# Minibinder designs against a DUF3168 domain-containing protein

Target: MTTIRENILDQIKTALSGTTGVSSRIYRERVTPLTNRSQLPALVIEPLSDTASHASTLPKIEWSLQVRIVCLVNGSASSTPYETADPTIESLHSNLTSDLTLNNNAIDIQIQSVDFELIDADQAIGAISSTYEIRYRTSQTDLST

Starting binder: SRELERIARRLRPAGSLARRLLARLRRRGDETQSGLFDVALAAARRTASLMRRRGDPNAFQVAIDAYFLLRRMSADELRRFIEEFIRDN

Computed backbone of the complex, before any changes:
Amino acid sequence: MTTIRENILDQIKTALSGTTGVSSRIYRERVTPLTNRSQLPALVIEPLSDTASHASTLPKIEWSLQVRIVCLVNGSASSTPYETADPTIESLHSNLTSDLTLNNNAIDIQIQSVDFELIDADQAIGAISSTYEIRYRTSQTDLST
Amino acid sequence: SRELERIARRLRPAGSLARRLLARLRRRGDETQSGLFDVALAAARRTASLMRRRGDPNAFQVAIDAYFLLRRMSADELRRFIEEFIRDN
């Protein structure tokens, strides 16, 4: 049995397939495969929190899952990391929102914020993080249904 | 824990920077998770820069690994990490 949360995280990875510039470099939580700069851009899927709410009209739990998609990019002398990442950010958002139900696992997915950080100033390596809220429901006693 | 030890060893060349930044953070009363993360990340960036100057091929991996490891730490974990690292350097 697989939790609905796990199905959502797997579907997020699937939906990100074909995102501009990243090839197959889409990772869940771990960045161990990333060993050099030529492997950028890459996407990292990070679950942040999952908050339960007990909706009064149904015998179900409504969940608010927060997931961060980190876009790791190289800048260059002529392009900042954010400028370089822009097509990838546009593409990943279109991919994630193309089916708001995430293959019938969720009520919806909504963008909440985008944050910009430099990981390495000398190499101009940036992390542009898009945080999404995914609302979904489970039974009170079974996280898989 | 083994991953943390590996990262800590790589951050040793930046211990004096970490000490100065932590002291500044404490004087401002700004010892939040976010402030402590910035201190630790600055140390990681200095370490990666020093490794790159020496031609160490692992500089990129250290920068990436540190970023993702440190951003998951609580303020308490970051404080302990920084303080142990400063003590050892």
């Amino acid at each position: 049995m697989t939790t609905i949360r796990e199905n959502i995280l797997d579907q997020i990875k699937t939906a990100l397939s074909g995102t501009t510039g990243v090839s197959s470099r889409i990772y869940r939580e771990r960045v161990t495969p990333l060993t050099n700069r030529s492997q950028l851009p890459a996407l990292v899927i990070e679950p942040l929190s999952d908050t339960a709410s007990h909706a009064s009209t149904l015998p179900k739990i409504e969940w608010s899952l927060q997931v961060r998609i980190v876009c790791l990019v190289n800048g260059s002398a002529s392009s900042t990391p954010y400028e370089t990442a822009d097509p990838t950010i546009e593409s990943l958002h279109s991919n994630l929102t193309s089916d708001l139900t995430l293959n019938n696992n969720a009520i919806d997915i909504q963008i909440q914020s985008v944050d910009f950080e430099l990981i390495d100033a000398d190499q101009a390596i940036g992390a542009i993080s898009s945080t999404y809220e995914i609302r979904y429901r489970t039974s009170q006693t079974d996280l898989s249904t | 824990s083994r991953e943390l030890e590996r990262i800590a060893r790589r951050l040793r060349p930046a211990g004096s920077l970490a000490r100065r930044l932590l002291a500044r953070l404490r004087r401002r009363g700004d010892e939040t998770q976010s402030g402590l993360f910035d201190v630790a990340l600055a140390a990681a960036r200095r370490t990666a820069s020093l490794m790159r100057r020496r031609g160490d091929p692992n500089a990129f991996q250290v920068a990436i690994d540190a970023y993702f490891l440190l951003r998951r730490m609580s303020a308490d974990e970051l404080r302990r990490f920084i303080e142990e690292f400063i003590r050892d350097n």

Every structure and binding outcome here was computed, and none was measured.

## S34→R + Q61→E + V62→F

Predicted binding was greatly improved, making this design the running best. Binder S34 had made no lasting contact, whereas R34 reached from helix 3 to form a salt bridge with target E117. On helix 4, Q61 had only brushed the target, and E61 settled against its T35. Position 62 stayed out of contact. Binder F37 and L41 also closed onto target E117, and binder Y67 gained a hydrogen bond to target S129. Pairing arginine with an exposed acid is a plausible explanation, but no change was tested alone.

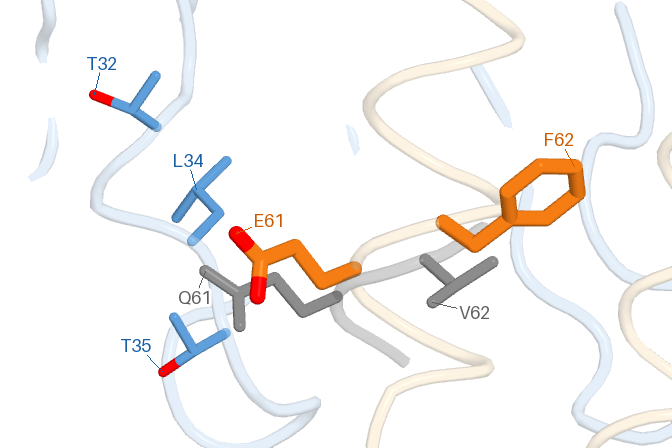
Q61→E and V62→F near target T32, L34 and T35, with old side chains in gray, new ones in orange and target residues in blue. Only one of the repeated predictions is pictured each time, with dashes for its possible hydrogen bonds; the text follows the consensus of the predictions, so the two can differ.

## R45→K + F68→L + R72→L

This design was predicted to bind more weakly than the running best. Binder F68 had covered target V44, E46, V70 and L72, a largely hydrophobic strand surface, but the smaller leucine rested only on target R30. Binder K45 kept arginine's hydrogen bond to the backbone of target L118 while packing less widely. Position 72 made little contact either way. Losing the ring may have mattered most.

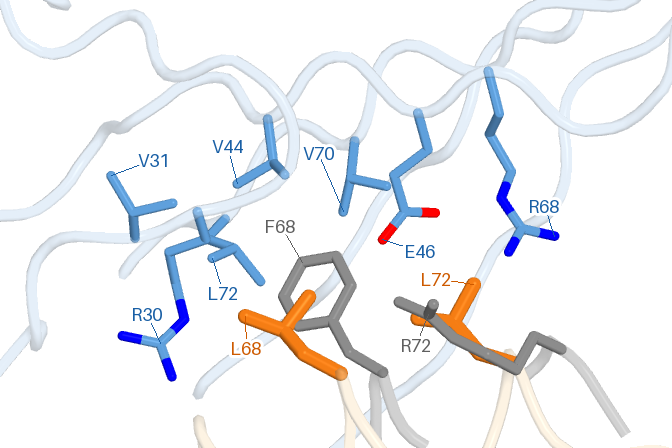
F68→L and R72→L beside target R30, V44, E46, R68, V70 and L72.

## A44→S

Predicted binding improved, and this became the running best. Neither alanine nor serine at this helix 3 position touched the target consistently, so the contacts do not explain the gain.

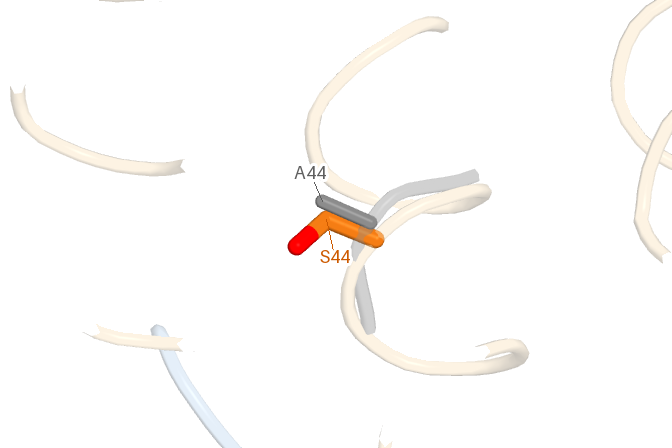
A44→S, with no target residue near enough to show.

## R52→A + E61→Q + Y67→F

Together these changes reduced predicted binding. Binder R52 had formed salt bridges with target D120 and D122, whereas alanine only grazed the neighboring Q123. Binder Q61 sat more loosely against target T35. Binder F67 kept the ring's packing but, lacking a hydroxyl, lost the hydrogen bonds to target E117 and S129. This design alone could not separate those losses.

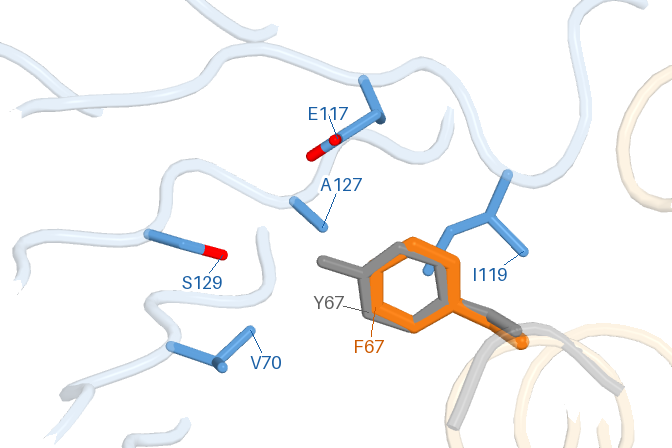
Y67→F among target V70, E117, I119, A127 and S129.

## F68→D

Weaker binding was predicted. The phenylalanine on binder helix 4 had lain across target R30, V44, E46, V70 and L72. Aspartate gave up that packing and put a negative charge near target E46. Both lost hydrophobic cover and repulsion probably contributed.

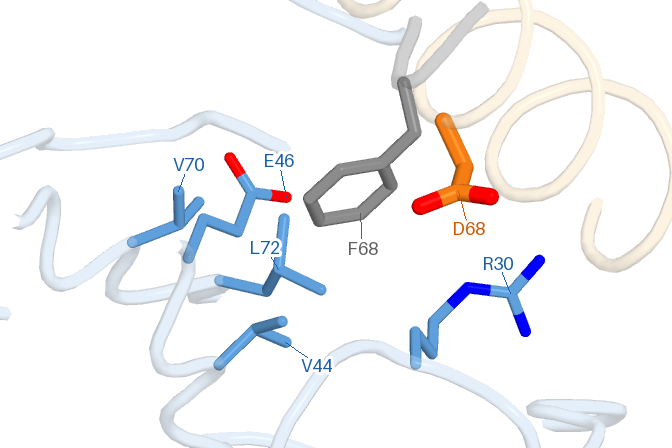
F68→D facing target R30, V44, E46, V70 and L72.

## F37→H

Predicted binding was essentially unchanged, so the running best stayed. Histidine packed on target E117 as phenylalanine had, and added a hydrogen bond to it. Meanwhile, binder R34, R45 and I64 lost some packing, and binder D38 came close to the like charge of target E117, which may have offset the new bond.

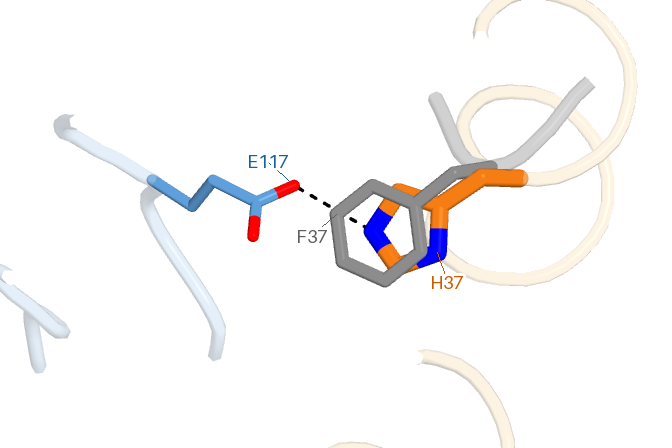
F37→H next to target E117.

## R45→H + E61→Y + F68→D

Predicted binding fell sharply. The binder could not be placed reliably on the target, so the new contacts are unknown. The original residues had engaged the target's L118–D120 stretch, T35 and the surface around V70, respectively. F68→D had already been unfavorable alone, and the other changes may have compounded it.

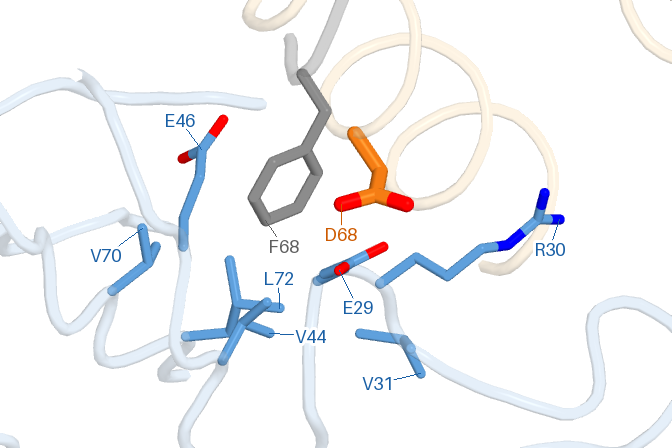
F68→D with target R30, V44, E46, V70 and L72.

## Y67→F

On its own, this change left predicted binding about the same and was not kept. The ring still packed on target E117, I119 and A127. Its hydrogen bonds to target E117 and S129 disappeared, though binder R71 picked up one to S129. The hydroxyl therefore seemed dispensable, pointing to R52→A or E61→Q as the likelier cost in the earlier combination.

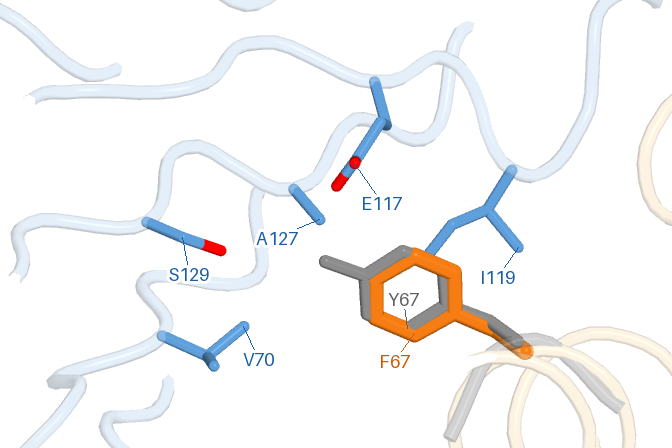
Y67→F against target E117, I119, A127 and S129.

## F85→V

There was no appreciable shift in predicted binding, and F85 stayed. This position on binder helix 5 made no sustained target contact with either side chain.

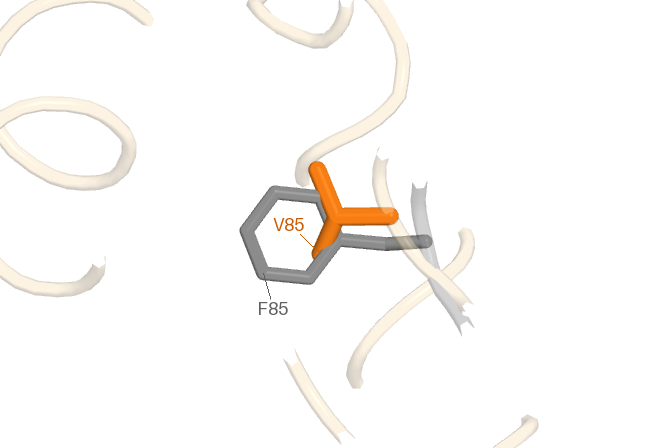
F85→V, with no target residue close enough to draw.

## L41→F + F68→S + R71→E

This design was predicted to bind much more weakly. Binder S68 only skimmed target R30, abandoning the hydrophobic surface. Binder R71 had formed salt bridges with target D115 and E117 despite lying near target R68. Glutamate paired with that arginine instead, but lost the original bridges and approached the acidic target E46. Binder F41 extended its packing from target E117 to I119, while binder R45 lost its backbone hydrogen bond. The new contacts apparently fell well short of replacing the old.

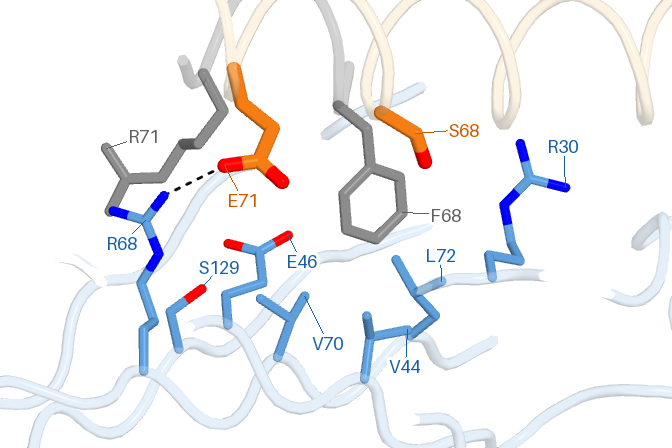
F68→S and R71→E near target R30, V44, E46, R68, V70 and L72.

## R24→E

Predicted binding held about level, and the change was not retained. Position 24 on binder helix 2 had no regular target contact with either charge, which probably explains why the reversal was tolerated.

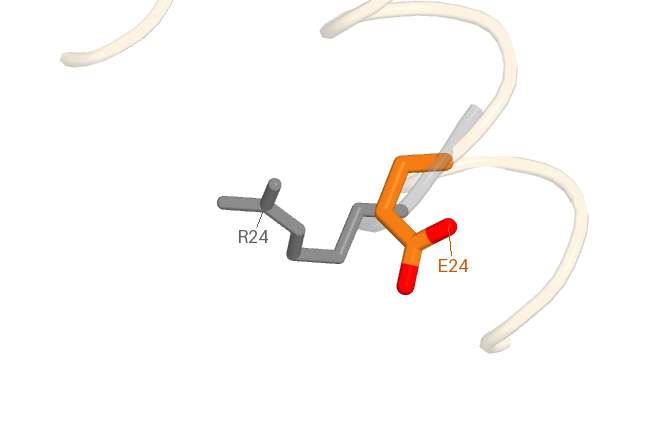
R24→E, with no target residue within drawing range.

## R34→H + R52→D + Y67→W

A large reduction in binding was predicted. Binder H34 lost arginine's salt bridges to target D115 and E117, and D52 lost those to target D120 and D122. Binder W67 reached target V70 and kept a hydrogen bond to E117, but not to S129. Removing positive charge opposite both acidic patches was a likely cause, although tryptophan could have shared the blame.

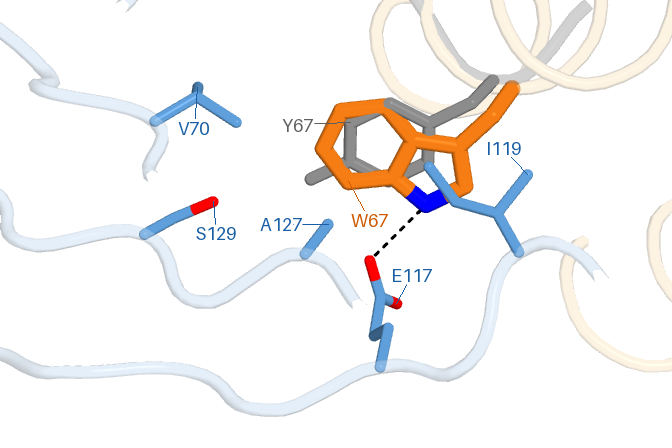
Y67→W beside target V70, E117, I119, A127 and S129.

## R52→M + F60→V + A63→P

Here predicted binding was greatly reduced. Binder F60 had nestled among target L34, T35, N36, R37, L40 and I125, whereas valine touched only N36. Binder M52 packed on target Q123 but could not form salt bridges. Position 63 remained in light contact, though a proline there could disturb helix 4. Any of these changes might have contributed.

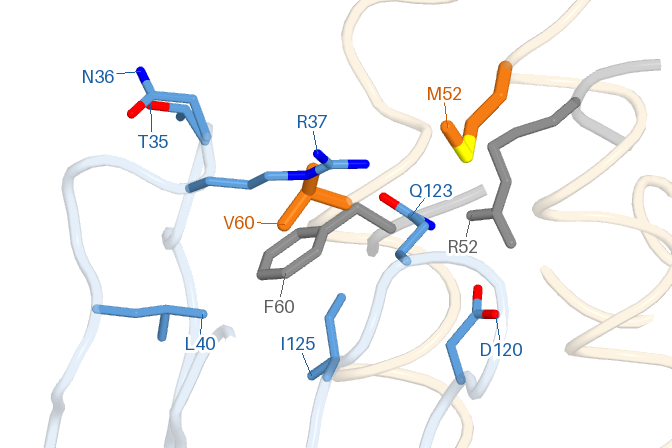
F60→V and R52→M near target N36, R37, L40, D120, Q123 and I125.

## Y67→W

Tryptophan alone reduced predicted binding. It added packing on target V70 and lost the hydrogen bond to target S129, while binder I64 slipped off target I119 and binder R34 packed less on target E117. Since phenylalanine had lost that hydrogen bond without penalty, the larger ring more likely unsettled the local fit.

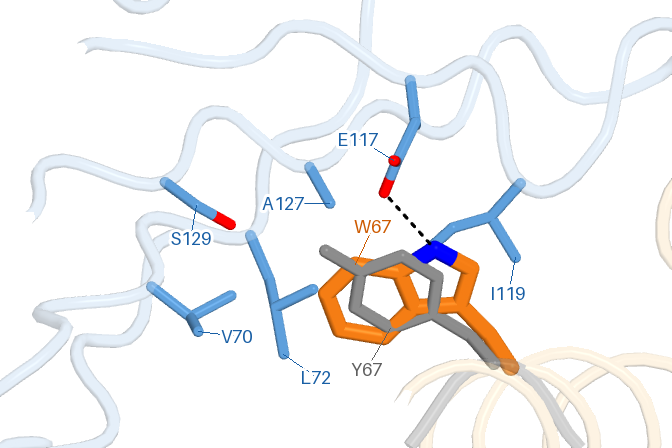
Y67→W among target V70, L72, E117, I119, A127 and S129.

## A63→S

Predicted binding was effectively unchanged, so A63 remained. Both small side chains only brushed target I119 and D120. Elsewhere, binder D65 lost its salt bridge to target R30, and binder F68 traded contact with target R30 for V31, with no evident net cost.

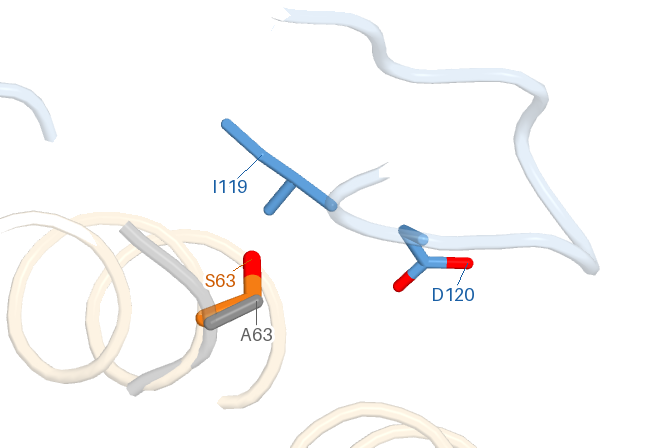
A63→S next to target I119 and D120.

## R45→K + R52→M + R71→A

The combination was predicted to bind more weakly. Binder K45 preserved the hydrogen bond to the target L118 backbone. However, M52 had no lasting contact, and A71 merely grazed target R68. The salt bridges these two positions had made with the target's acidic patches were gone, the likeliest explanation for the decline.

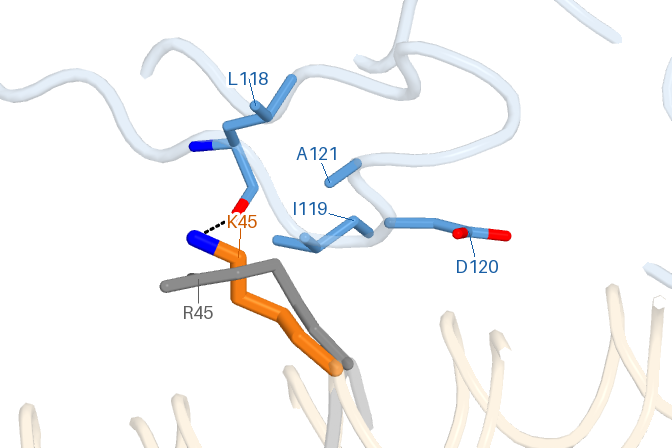
R45→K along target L118, I119, D120 and A121.

## R52→L

Predicted binding was reduced. Leucine still packed on target Q123 but lost the salt bridges to target D120 and D122, and binder R45 also lost packing on target I119 and D120. This single change suggested that hydrophobic bulk could not stand in for arginine's charge, consistent with the weaker predictions for the designs carrying alanine, aspartate or methionine here.

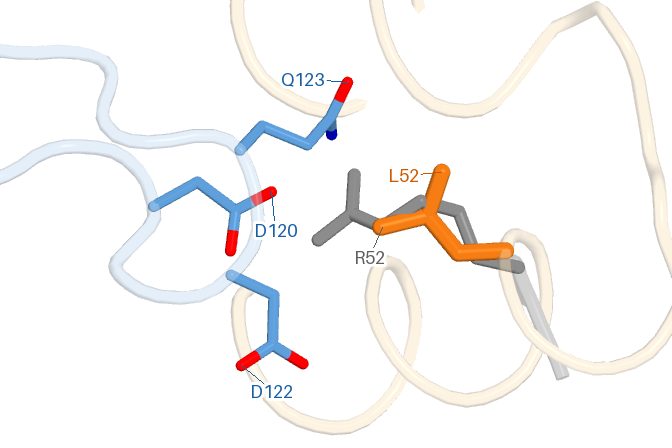
R52→L facing target D120, D122 and Q123.

## The overall best design

The best design carried S34→R + Q61→E + V62→F + A44→S. It had a confidently modelled interface and was predicted to bind much more tightly than the starting binder.

Final binder: SRELERIARRLRPAGSLARRLLARLRRRGDETQRGLFDVALAASRRTASLMRRRGDPNAFEFAIDAYFLLRRMSADELRRFIEEFIRDN

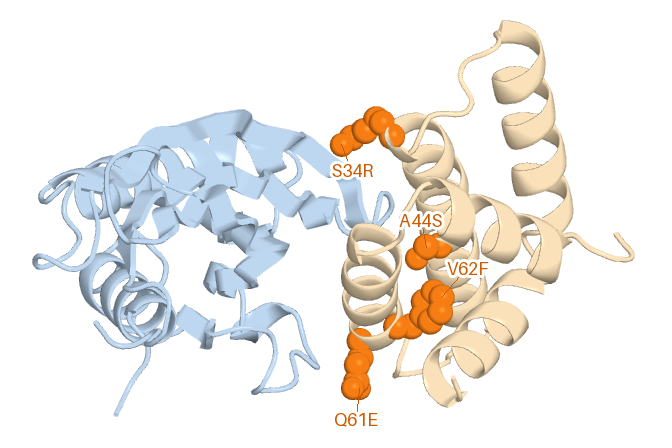
The final complex, with the target in pale blue, the binder in pale orange and side chains that differ from the start as orange spheres.

## What this target wants from a binder

The predictions favor long, positive side chains from binder helices 3 and 4 opposite the target's acids: R52 for target D120 and D122, and R34 and R71 for target D115 and E117. Only R52 was tested by a single change. Binder R45 adds a hydrogen bond to the target L118 backbone, and binder S49 one to target D122.

They also favor aromatic packing from helix 4. Binder F68 covers target V44, V70 and L72, and binder F60 fills the site around target L34, L40 and I125, though F60 was only replaced in combination. Position 67 suits tyrosine or phenylalanine over target I119 and A127, and position 37 accepts phenylalanine or histidine. S44 is favored for reasons the contacts leave open, while positions 24, 63 and 85 tolerated glutamate, serine and valine, respectively.

The predictions argue against shrinking F60 or F68, placing an acid at binder position 68 near target E46, enlarging position 67 to tryptophan, or removing the arginines that meet the acidic patches.